# Antibody Fv mutants against the selenium metabolism protein YedF

The site on YedF, a sulfurtransferase-like selenium metabolism protein from Planctomycetota, posed a mixed chemical problem. One helix displayed leucine, alanine, threonine and methionine among several glutamates, with arginines and exposed loop backbone nearby. A binder had to cover the nonpolar surface while leaving the charged groups either paired or in water.

Target sequence: MARSCVESLGNKKRAAYTPDMSTLIVIKRTQLGEGDPALGQKVLGTFLRKAIAIDELTTIAFFNSGVQLTTAESPVLAELTMLEERGVDILPCGTCAEHYGITPAVGKISNMDDIIMEMNRATKIIDL

Starting Fv: VH: EVTLKESGPALVKPTQTLTLTCTFSGFSFSTTVVRIGWIRQPPGKALEWLANINYNNPKFYNPSLKNRLTISKDTSKNQVVLTMTNMDPVDTATYYCARLGISEETVWGQGTMVTVSS VL: DIQMTQSPSSLSASVGDRVTITCLASEDIYEFLAWYQQKPGKAPKLLIYAADDLASGVPSRFSGSGSGTDYTLTISSLQPEDFATYYCQQFDPYLITFGGGTKVEIK

The predicted pose of the binder on its target:
Amino acid sequence: MARSCVESLGNKKRAAYTPDMSTLIVIKRTQLGEGDPALGQKVLGTFLRKAIAIDELTTIAFFNSGVQLTTAESPVLAELTMLEERGVDILPCGTCAEHYGITPAVGKISNMDDIIMEMNRATKIIDL
Amino acid sequence: EVTLKESGPALVKPTQTLTLTCTFSGFSFSTTVVRIGWIRQPPGKALEWLANINYNNPKFYNPSLKNRLTISKDTSKNQVVLTMTNMDPVDTATYYCARLGISEETVWGQGTMVTVSS
Amino acid sequence: DIQMTQSPSSLSASVGDRVTITCLASEDIYEFLAWYQQKPGKAPKLLIYAADDLASGVPSRFSGSGSGTDYTLTISSLQPEDFATYYCQQFDPYLITFGGGTKVEIK
């Protein structure tokens, strides 16, 4: 029966035809990978400039020292700003931002509950 | 439709503080990822960026002028305010506010002429 | 600070000519560059954003190109209404720099 819009009413059929696709990127440090910090920062910048080509990219979440990438001093501030203008949610973890004493110049402070919700919604997670 | 309009005095005396207001419509700081900036142009000269303010409150200033500039926003009124202290005749210019974007969405106001003289 | 050197400062051309204006950045700006047209007494009008993307309503005779530090605005067949001053602008969210402008005069 169409009682539960959970099965949806014509909606249930439409849900079956149009699965929600979303990609989440998780960034946990100020560089891509371990190794030479200068190289790691350069490669991260290149990745972010090309990230708009990632299918269904909706969200980038930041933890630990990675939250520093969202500040006015960030070497990737322009890259994150471009992604946000194109609809990508930029979500630094609030606890981490508080620990490092930073105020985001791009994105909006988030929290672990909301970031876990985004992880649950994502059909693909790219962990950096 | 996105619009921006500058308002403020057309004439300011040397040493006074200029206050300019940008009133915008068609978007809001509370619902849109936006940056609003101020740019000036002295008569017959190139464009010069002054300051901008982001929807999430970061503020940025032209380093050569930062000790004279303050930018603020009033989200409920859809306004951005610029103040510039210690005005001098060399500051005579058309002052524009603009919605600034890297990838698209740059929209300019019509500009307001501010003359600084005795 | 990123410096933008725009050249030429002025040029004269005939209707139908191909016109090229260049901007040189003091460091890599990663295609975060826009081109504006400004007619006397008017606010600047966006022509090109992200180095090569044509803004809405802009004629296809305008195109942008470049990467790294070297960027170019091209008008493929100059029209009488293209008499204006053209500016490039790099956009780094905390430092915005304009080129010095190029005045295009129609012969």

Residues are numbered sequentially along each chain, without an antibody numbering scheme. All structures and binding outcomes here were computed, and none was measured.

In the starting model, heavy-chain loops met target Thr81, Met82, Glu84, Glu85 and the loop around Ala105, while light-chain loops lay over target Arg49, Ala72 and Leu77 through Glu79. Each mutant was compared with the template, meaning the best design up to that point.

## 1. Heavy-chain P58V

Heavy-chain P58V gave higher predicted affinity. This CDR-H2 position rested against target Ala105 as either proline or valine, and light-chain Phe32 gained a contact with target Arg49. Removing the proline may have let the Fv settle differently, but the local contacts did not explain the gain. This mutant became the template.

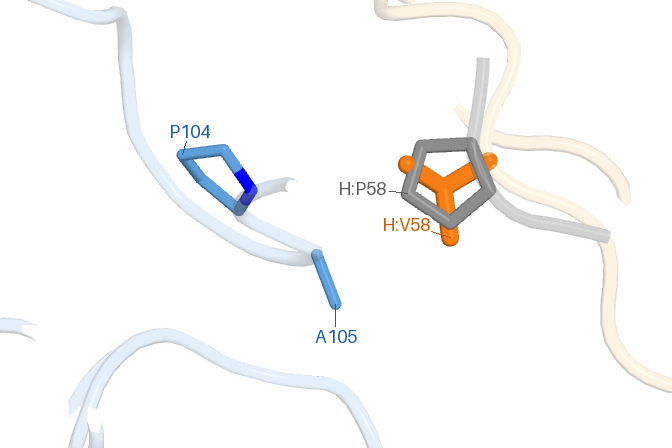
Heavy-chain P58V beside target Pro104 and Ala105, with the old side chain gray, the new one orange and target residues blue. These views use one predicted model apiece and draw its polar contacts as dashes; the description keeps to bonds found in a majority of the models.

## 2. Heavy-chain G101S/light-chain D92N

The predicted effect of heavy-chain G101S/light-chain D92N was strongly positive. In CDR-H3, Gly101 had only grazed target Glu85, whereas serine hydrogen-bonded to it. In CDR-L3, Asp92 had lain against target Ala78, and asparagine made no lasting contact. Removing a negative charge near an acidic helix may have helped, as may replacing a flexible glycine, but the two effects could not be separated. Both mutations entered the template.

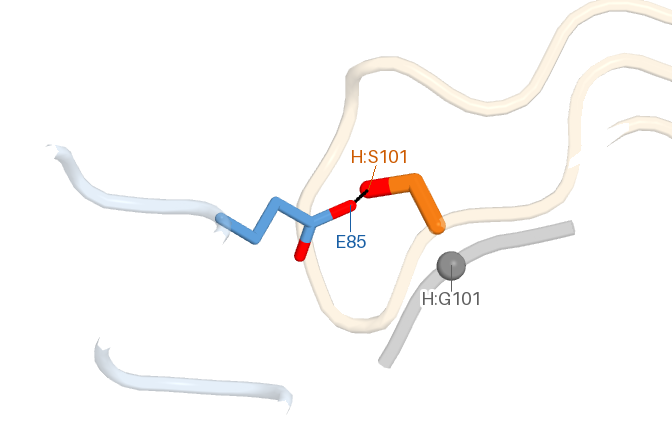
Heavy-chain G101S beside target Glu85.

## 3. Heavy-chain R35T/I102P

Heavy-chain R35T/I102P was predicted to be tolerated, and the template stayed as it was. Threonine in CDR-H1 gave up the arginine's salt bridge to target Glu85 and its contact with Thr81. Proline in CDR-H3 still touched target Thr81 but lost Met82 and, lacking an amide hydrogen, the backbone bond to Glu85. New hydrogen bonds from heavy-chain Tyr55 and Asn56 to the target backbone at Gly107 and Ala105 may have compensated.

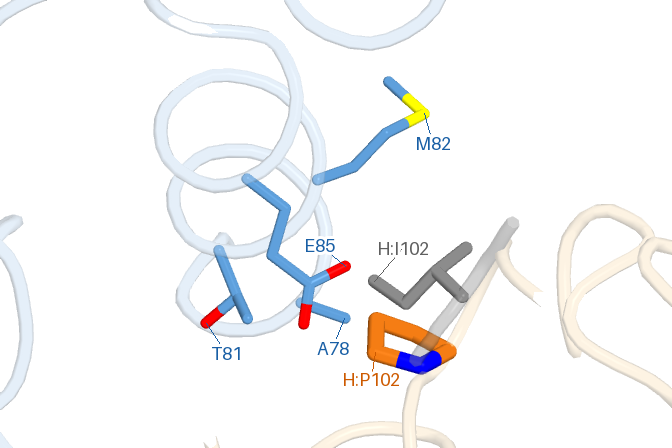
Heavy-chain I102P with target Ala78, Thr81, Met82 and Glu85.

## 4. Heavy-chain V33K/light-chain Y94S

Heavy-chain V33K/light-chain Y94S was predicted to be advantageous. Lysine in CDR-H1 preserved the valine's packing against target Glu84 and was long enough to form a salt bridge with Asp89 on a neighbouring strand. In CDR-L3, tyrosine had leaned on target Leu77, which serine only brushed. The new charge pair was a plausible contributor, although neither mutation was tested alone. Both were carried forward.

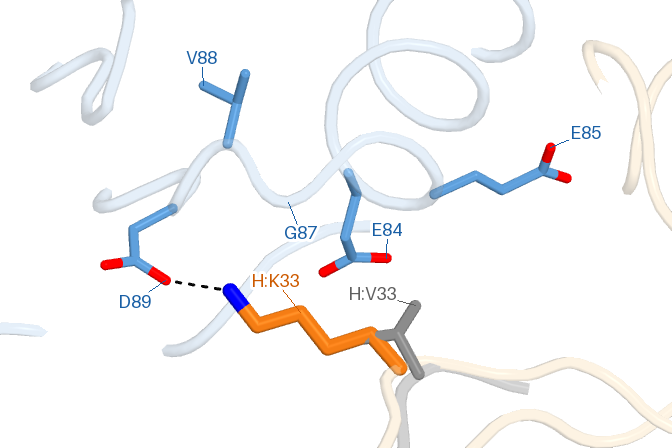
Heavy-chain V33K near target Glu84, Gly87 and Asp89.

## 5. Heavy-chain S103Y/light-chain Y30N

Predicted affinity was essentially unchanged by heavy-chain S103Y/light-chain Y30N, which was not adopted. Tyrosine in CDR-H3 retained the contact with target Met82 and the backbone bond to Glu85. It exchanged the serine's side-chain bond to target Glu85 for packing and a hydrogen bond with Arg86, perhaps an even trade. In CDR-L1, asparagine met target Arg49 as tyrosine had.

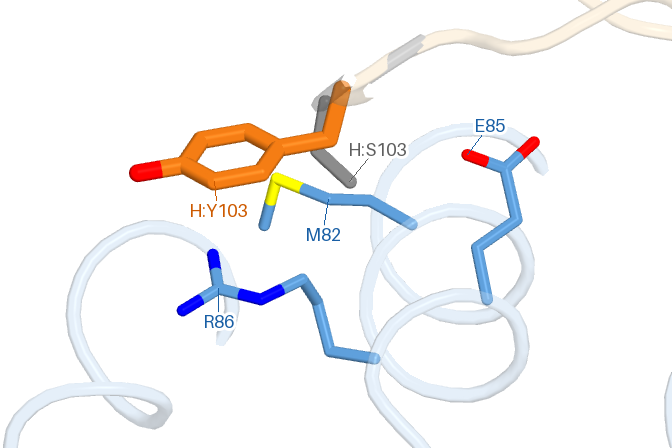
Heavy-chain S103Y with target Met82, Glu85 and Arg86.

## 6. Heavy-chain S103W/light-chain F91I

With heavy-chain S103W/light-chain F91I, predicted affinity was lower. Tryptophan lay against target Met82 and Arg86 but lost the serine's hydrogen bonds to Glu85, including the backbone bond that tyrosine had preserved. In CDR-L3, isoleucine lost the phenylalanine's faint contact with target Ala78 and Glu85. Either mutation could have been responsible, and a salt bridge gained between heavy-chain Arg35 and target Glu85 did not rescue the pair.

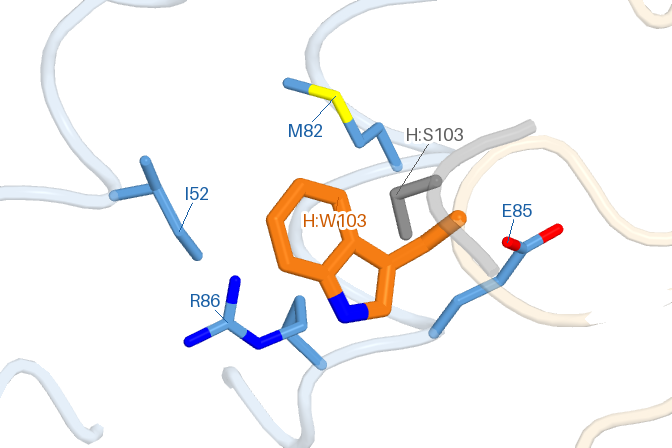
Heavy-chain S103W with target Ile52, Met82, Glu85 and Arg86.

## 7. Heavy-chain R35Y/S101Y

Heavy-chain R35Y/S101Y had a neutral predicted effect and was set aside. Heavy-chain Arg35 hardly reached the target in this template, and tyrosine was similarly peripheral. Heavy-chain Tyr101 packed against target Glu85 in place of the serine's hydrogen bond, while CDR-H2 gained bonds to the target backbone at Pro104, Ala105 and Gly107. The serine's bond thus appeared dispensable or replaceable.

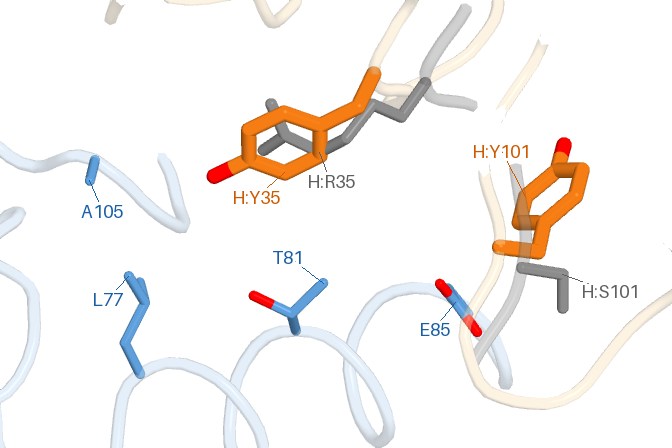
Heavy-chain R35Y/S101Y with target Leu77, Thr81, Glu85 and Ala105.

## 8. Heavy-chain I102R/light-chain S94R

Heavy-chain I102R/light-chain S94R was predicted to be severely damaging. Heavy-chain Ile102 had covered target Ala78, Thr81 and Met82. Arginine still lay on target Thr81 and Met82 and hydrogen-bonded to the Ala78 backbone, while light-chain Arg94, like serine, stayed at the fringe. The contacts showed little loss, so the cost may have come from holding a charge against a largely nonpolar patch.

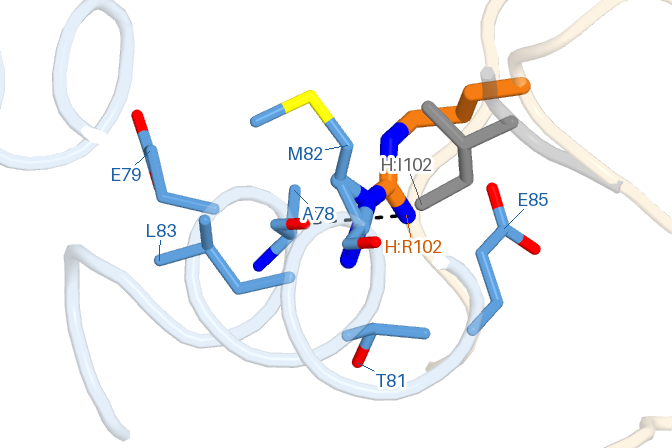
Heavy-chain I102R with target Ala78, Thr81, Met82 and Glu85.

## 9. Heavy-chain V58I/light-chain S94I

The predicted effect of heavy-chain V58I/light-chain S94I was negative. Heavy-chain Ile58 reached target Val106 as well as Ala105, and light-chain Ile94 pressed on target Ala72 and Leu77, which serine had only skimmed. However, heavy-chain Phe60 lost its contact with target Ala72. The larger side chains may have crowded that ring away, outweighing their added packing.

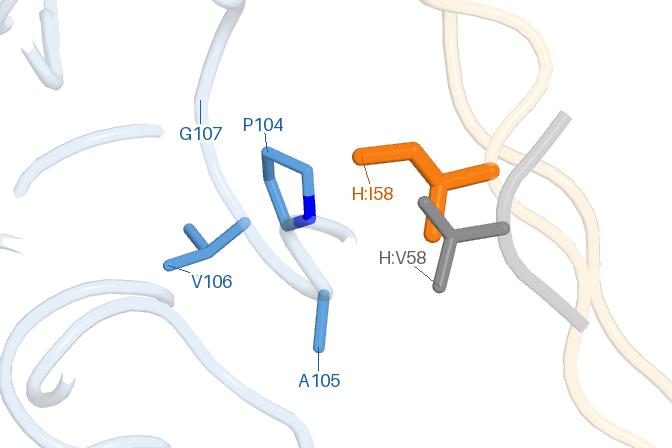
Heavy-chain V58I beside target Pro104 through Gly107.

## 10. Heavy-chain Y55N/light-chain F32W

Predicted affinity was far lower for heavy-chain Y55N/light-chain F32W. In CDR-H2, asparagine lost both the packing and the hydrogen bond that tyrosine had made with target Glu84. In CDR-L1, phenylalanine had spanned target Arg49, Ala78, Glu79 and Met82, whereas tryptophan touched Ile52 and Met82 and bonded to the Arg49 backbone. The whole Fv sat differently, and the loss could not be assigned to either mutation.

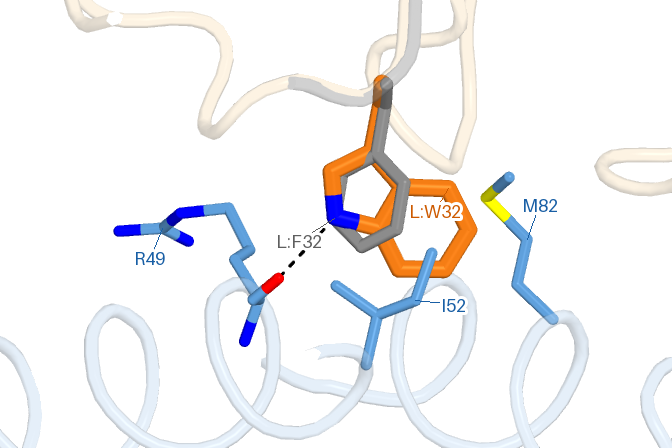
Light-chain F32W with target Arg49, Ile52 and Met82, the old binder superimposed on the new pose.

## 11. Light-chain Y30R/N92F

Light-chain Y30R/N92F had a strongly negative predicted effect. Where tyrosine had rested on target Arg49, arginine brought a like charge close to it, although it also paired with target Glu79 and bonded to the Pro75 backbone. Light-chain Phe92 packed against target Ala78, which asparagine had scarcely reached, and light-chain Pro93 came away from target Leu77, Ala78 and Thr81. Repulsion and displacement of the proline were both plausible causes.

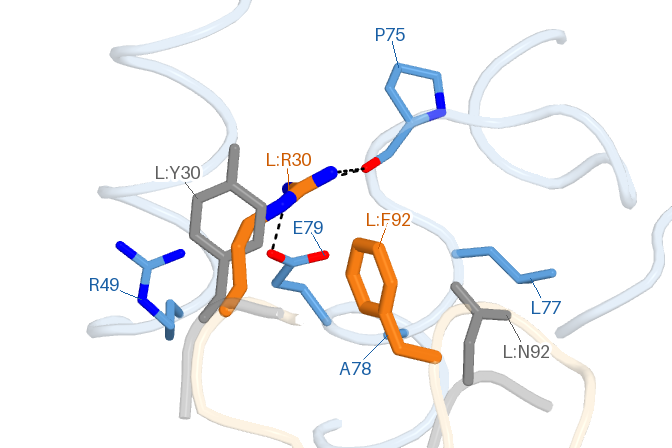
Light-chain Y30R/N92F with target Arg49, Pro75, Leu77, Ala78 and Glu79.

## 12. Heavy-chain I102R/light-chain S94V

Heavy-chain I102R/light-chain S94V gave much lower predicted affinity. Arginine kept the isoleucine's contacts and added a salt bridge to target Glu85, and valine sat more firmly on target Leu77 than serine had. Meanwhile, heavy-chain Ser101 lost target Glu85, heavy-chain Phe60 lost target Ala72, and light-chain Pro93 lost target Thr81. A second large drop with I102R cast suspicion on the arginine, though light-chain position 94 had changed both times.

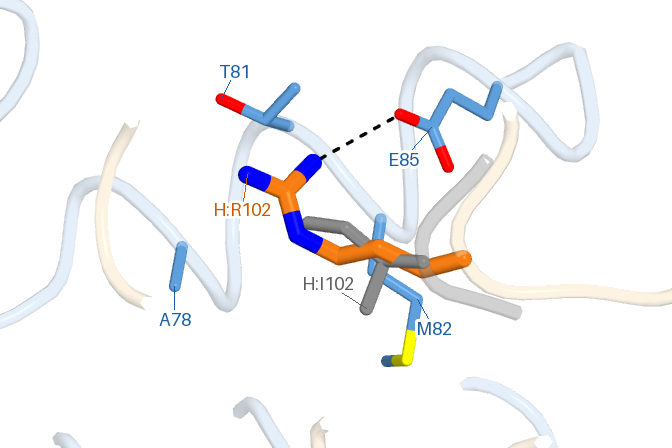
Heavy-chain I102R beside target Ala78, Thr81, Met82 and Glu85.

## 13. Light-chain F32I

On its own, light-chain F32I was predicted to be damaging. The phenyl ring had bridged target Arg49, Ala78, Glu79 and Met82, but isoleucine made only a glancing contact with Ala78. Hydrophobicity alone seemed insufficient here, probably because a shorter, branched side chain lacks the reach and flat face of the ring.

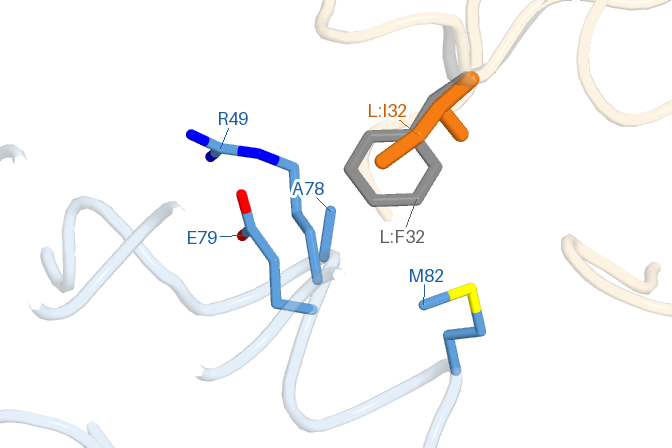
Light-chain F32I with target Arg49, Ala78, Glu79 and Met82.

## 14. Heavy-chain S101K

Heavy-chain S101K was predicted to be tolerated but offered no gain. Lysine lay against target Glu85 without forming a salt bridge, and the serine's hydrogen bond disappeared. Together with mutant 7, this suggested that the hydrogen bond was unlikely to account by itself for the large gain in mutant 2.

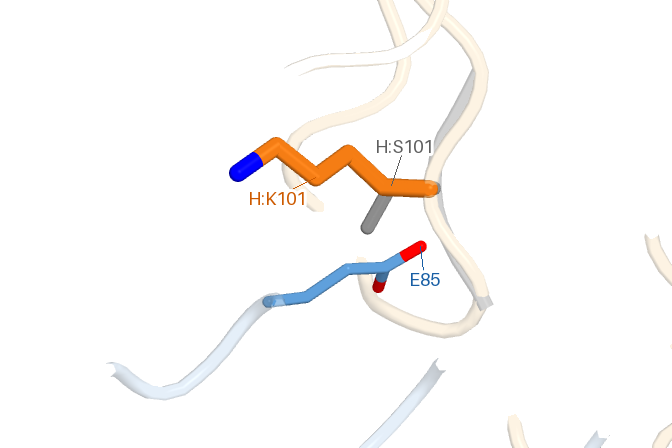
Heavy-chain S101K beside target Glu85.

## 15. Light-chain D53E

Light-chain D53E left predicted affinity about the same, and the template was retained. Neither aspartate nor glutamate at this CDR-L2 position engaged the target consistently. Lengthening a side chain outside the interface while keeping its charge presumably changed little.

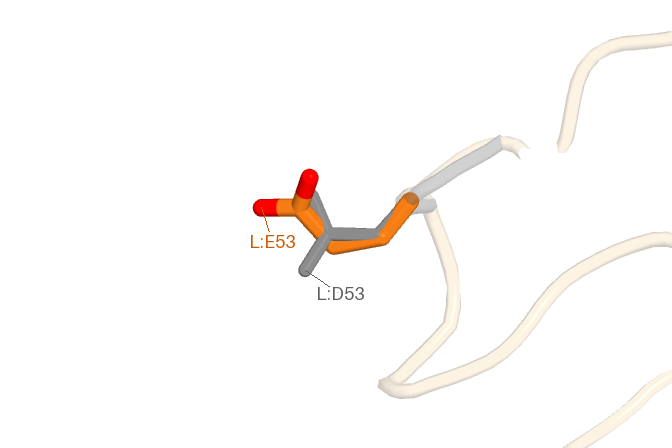
Light-chain D53E, with no target residue near enough to be drawn.

## 16. Light-chain Y30I/S94R

For light-chain Y30I/S94R, the predicted effect was negative. Isoleucine kept the tyrosine's contact with target Arg49 and added Glu79. Arginine packed against target Ala72 and bonded to its backbone, where serine had made little contact. However, light-chain Phe32 parted from target Arg49. That loss, or the cost of accommodating the long, charged side chain, may have outweighed the additions.

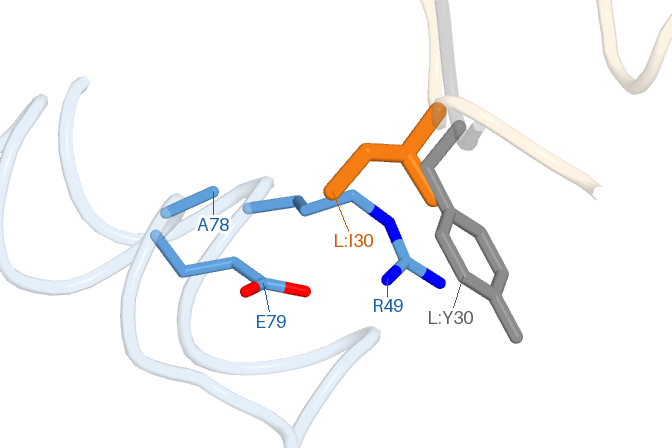
Light-chain Y30I with target Arg49, Ala78 and Glu79.

## 17. Light-chain P93L

The single mutation light-chain P93L was predicted to be highly damaging. Proline in CDR-L3 had fitted against target Leu77, Ala78 and Thr81, and leucine met Pro75 instead. Heavy-chain Arg35 gained contacts with target Thr81 and Glu85 without making up the difference. The proline ring probably supplied both a compact nonpolar surface and the loop shape that presented it.

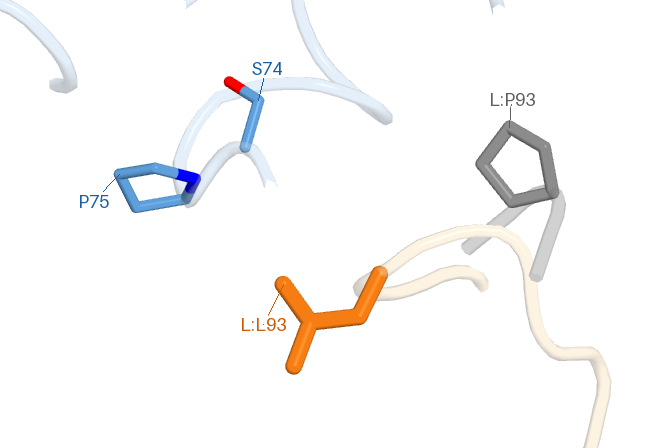
Light-chain P93L with target Ser74 and Pro75, the old binder superimposed on the new pose.

## The best design and what the predictions favored

Mutant 4 was the best design overall, with far higher predicted affinity than the start and a confidently modelled interface. It carried heavy-chain V33K/P58V/G101S and light-chain D92N/Y94S.

Final Fv: VH: EVTLKESGPALVKPTQTLTLTCTFSGFSFSTTKVRIGWIRQPPGKALEWLANINYNNVKFYNPSLKNRLTISKDTSKNQVVLTMTNMDPVDTATYYCARLSISEETVWGQGTMVTVSS VL: DIQMTQSPSSLSASVGDRVTITCLASEDIYEFLAWYQQKPGKAPKLLIYAADDLASGVPSRFSGSGSGTDYTLTISSLQPEDFATYYCQQFNPSLITFGGGTKVEIK

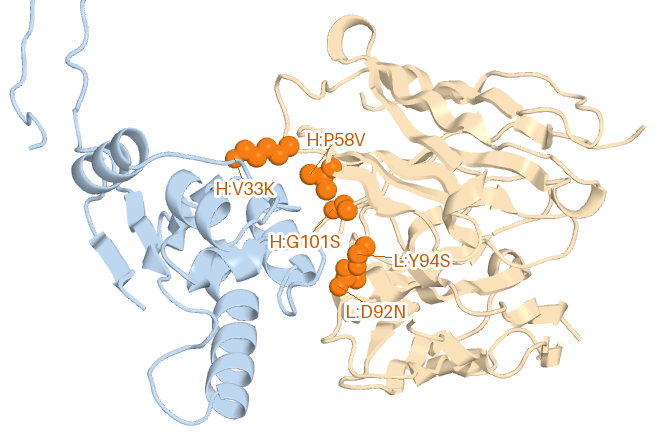
The whole final complex, with the target pale blue, the binder pale orange and side chains that differ from the start as orange spheres.

The predictions favored closely fitting nonpolar side chains over target Leu77, Ala78, Thr81 and Met82. Single mutations gave the clearest support to phenylalanine at light-chain position 32 and proline at light-chain position 93. Paired mutations pointed to a nonpolar residue at heavy-chain position 102, where proline was tolerated in place of isoleucine.

Around that core, the preferred model paired heavy-chain Lys33 with target Asp89, heavy-chain Tyr55 with target Glu84, and heavy-chain Glu104 with target Arg86, while the CDR-H3 backbone hydrogen-bonded to target Glu85. Valine was favored at heavy-chain position 58. Small, neutral residues appeared to suit light-chain positions 92 and 94, though neither was varied alone. Heavy-chain positions 35 and 101 were more permissive.

The predictions argued against arginine at heavy-chain position 102 or beside target Arg49, and against bulk next to light-chain Pro93, all on evidence from paired mutations. Extra salt bridges or packing did not raise predicted affinity when the nonpolar core was disturbed.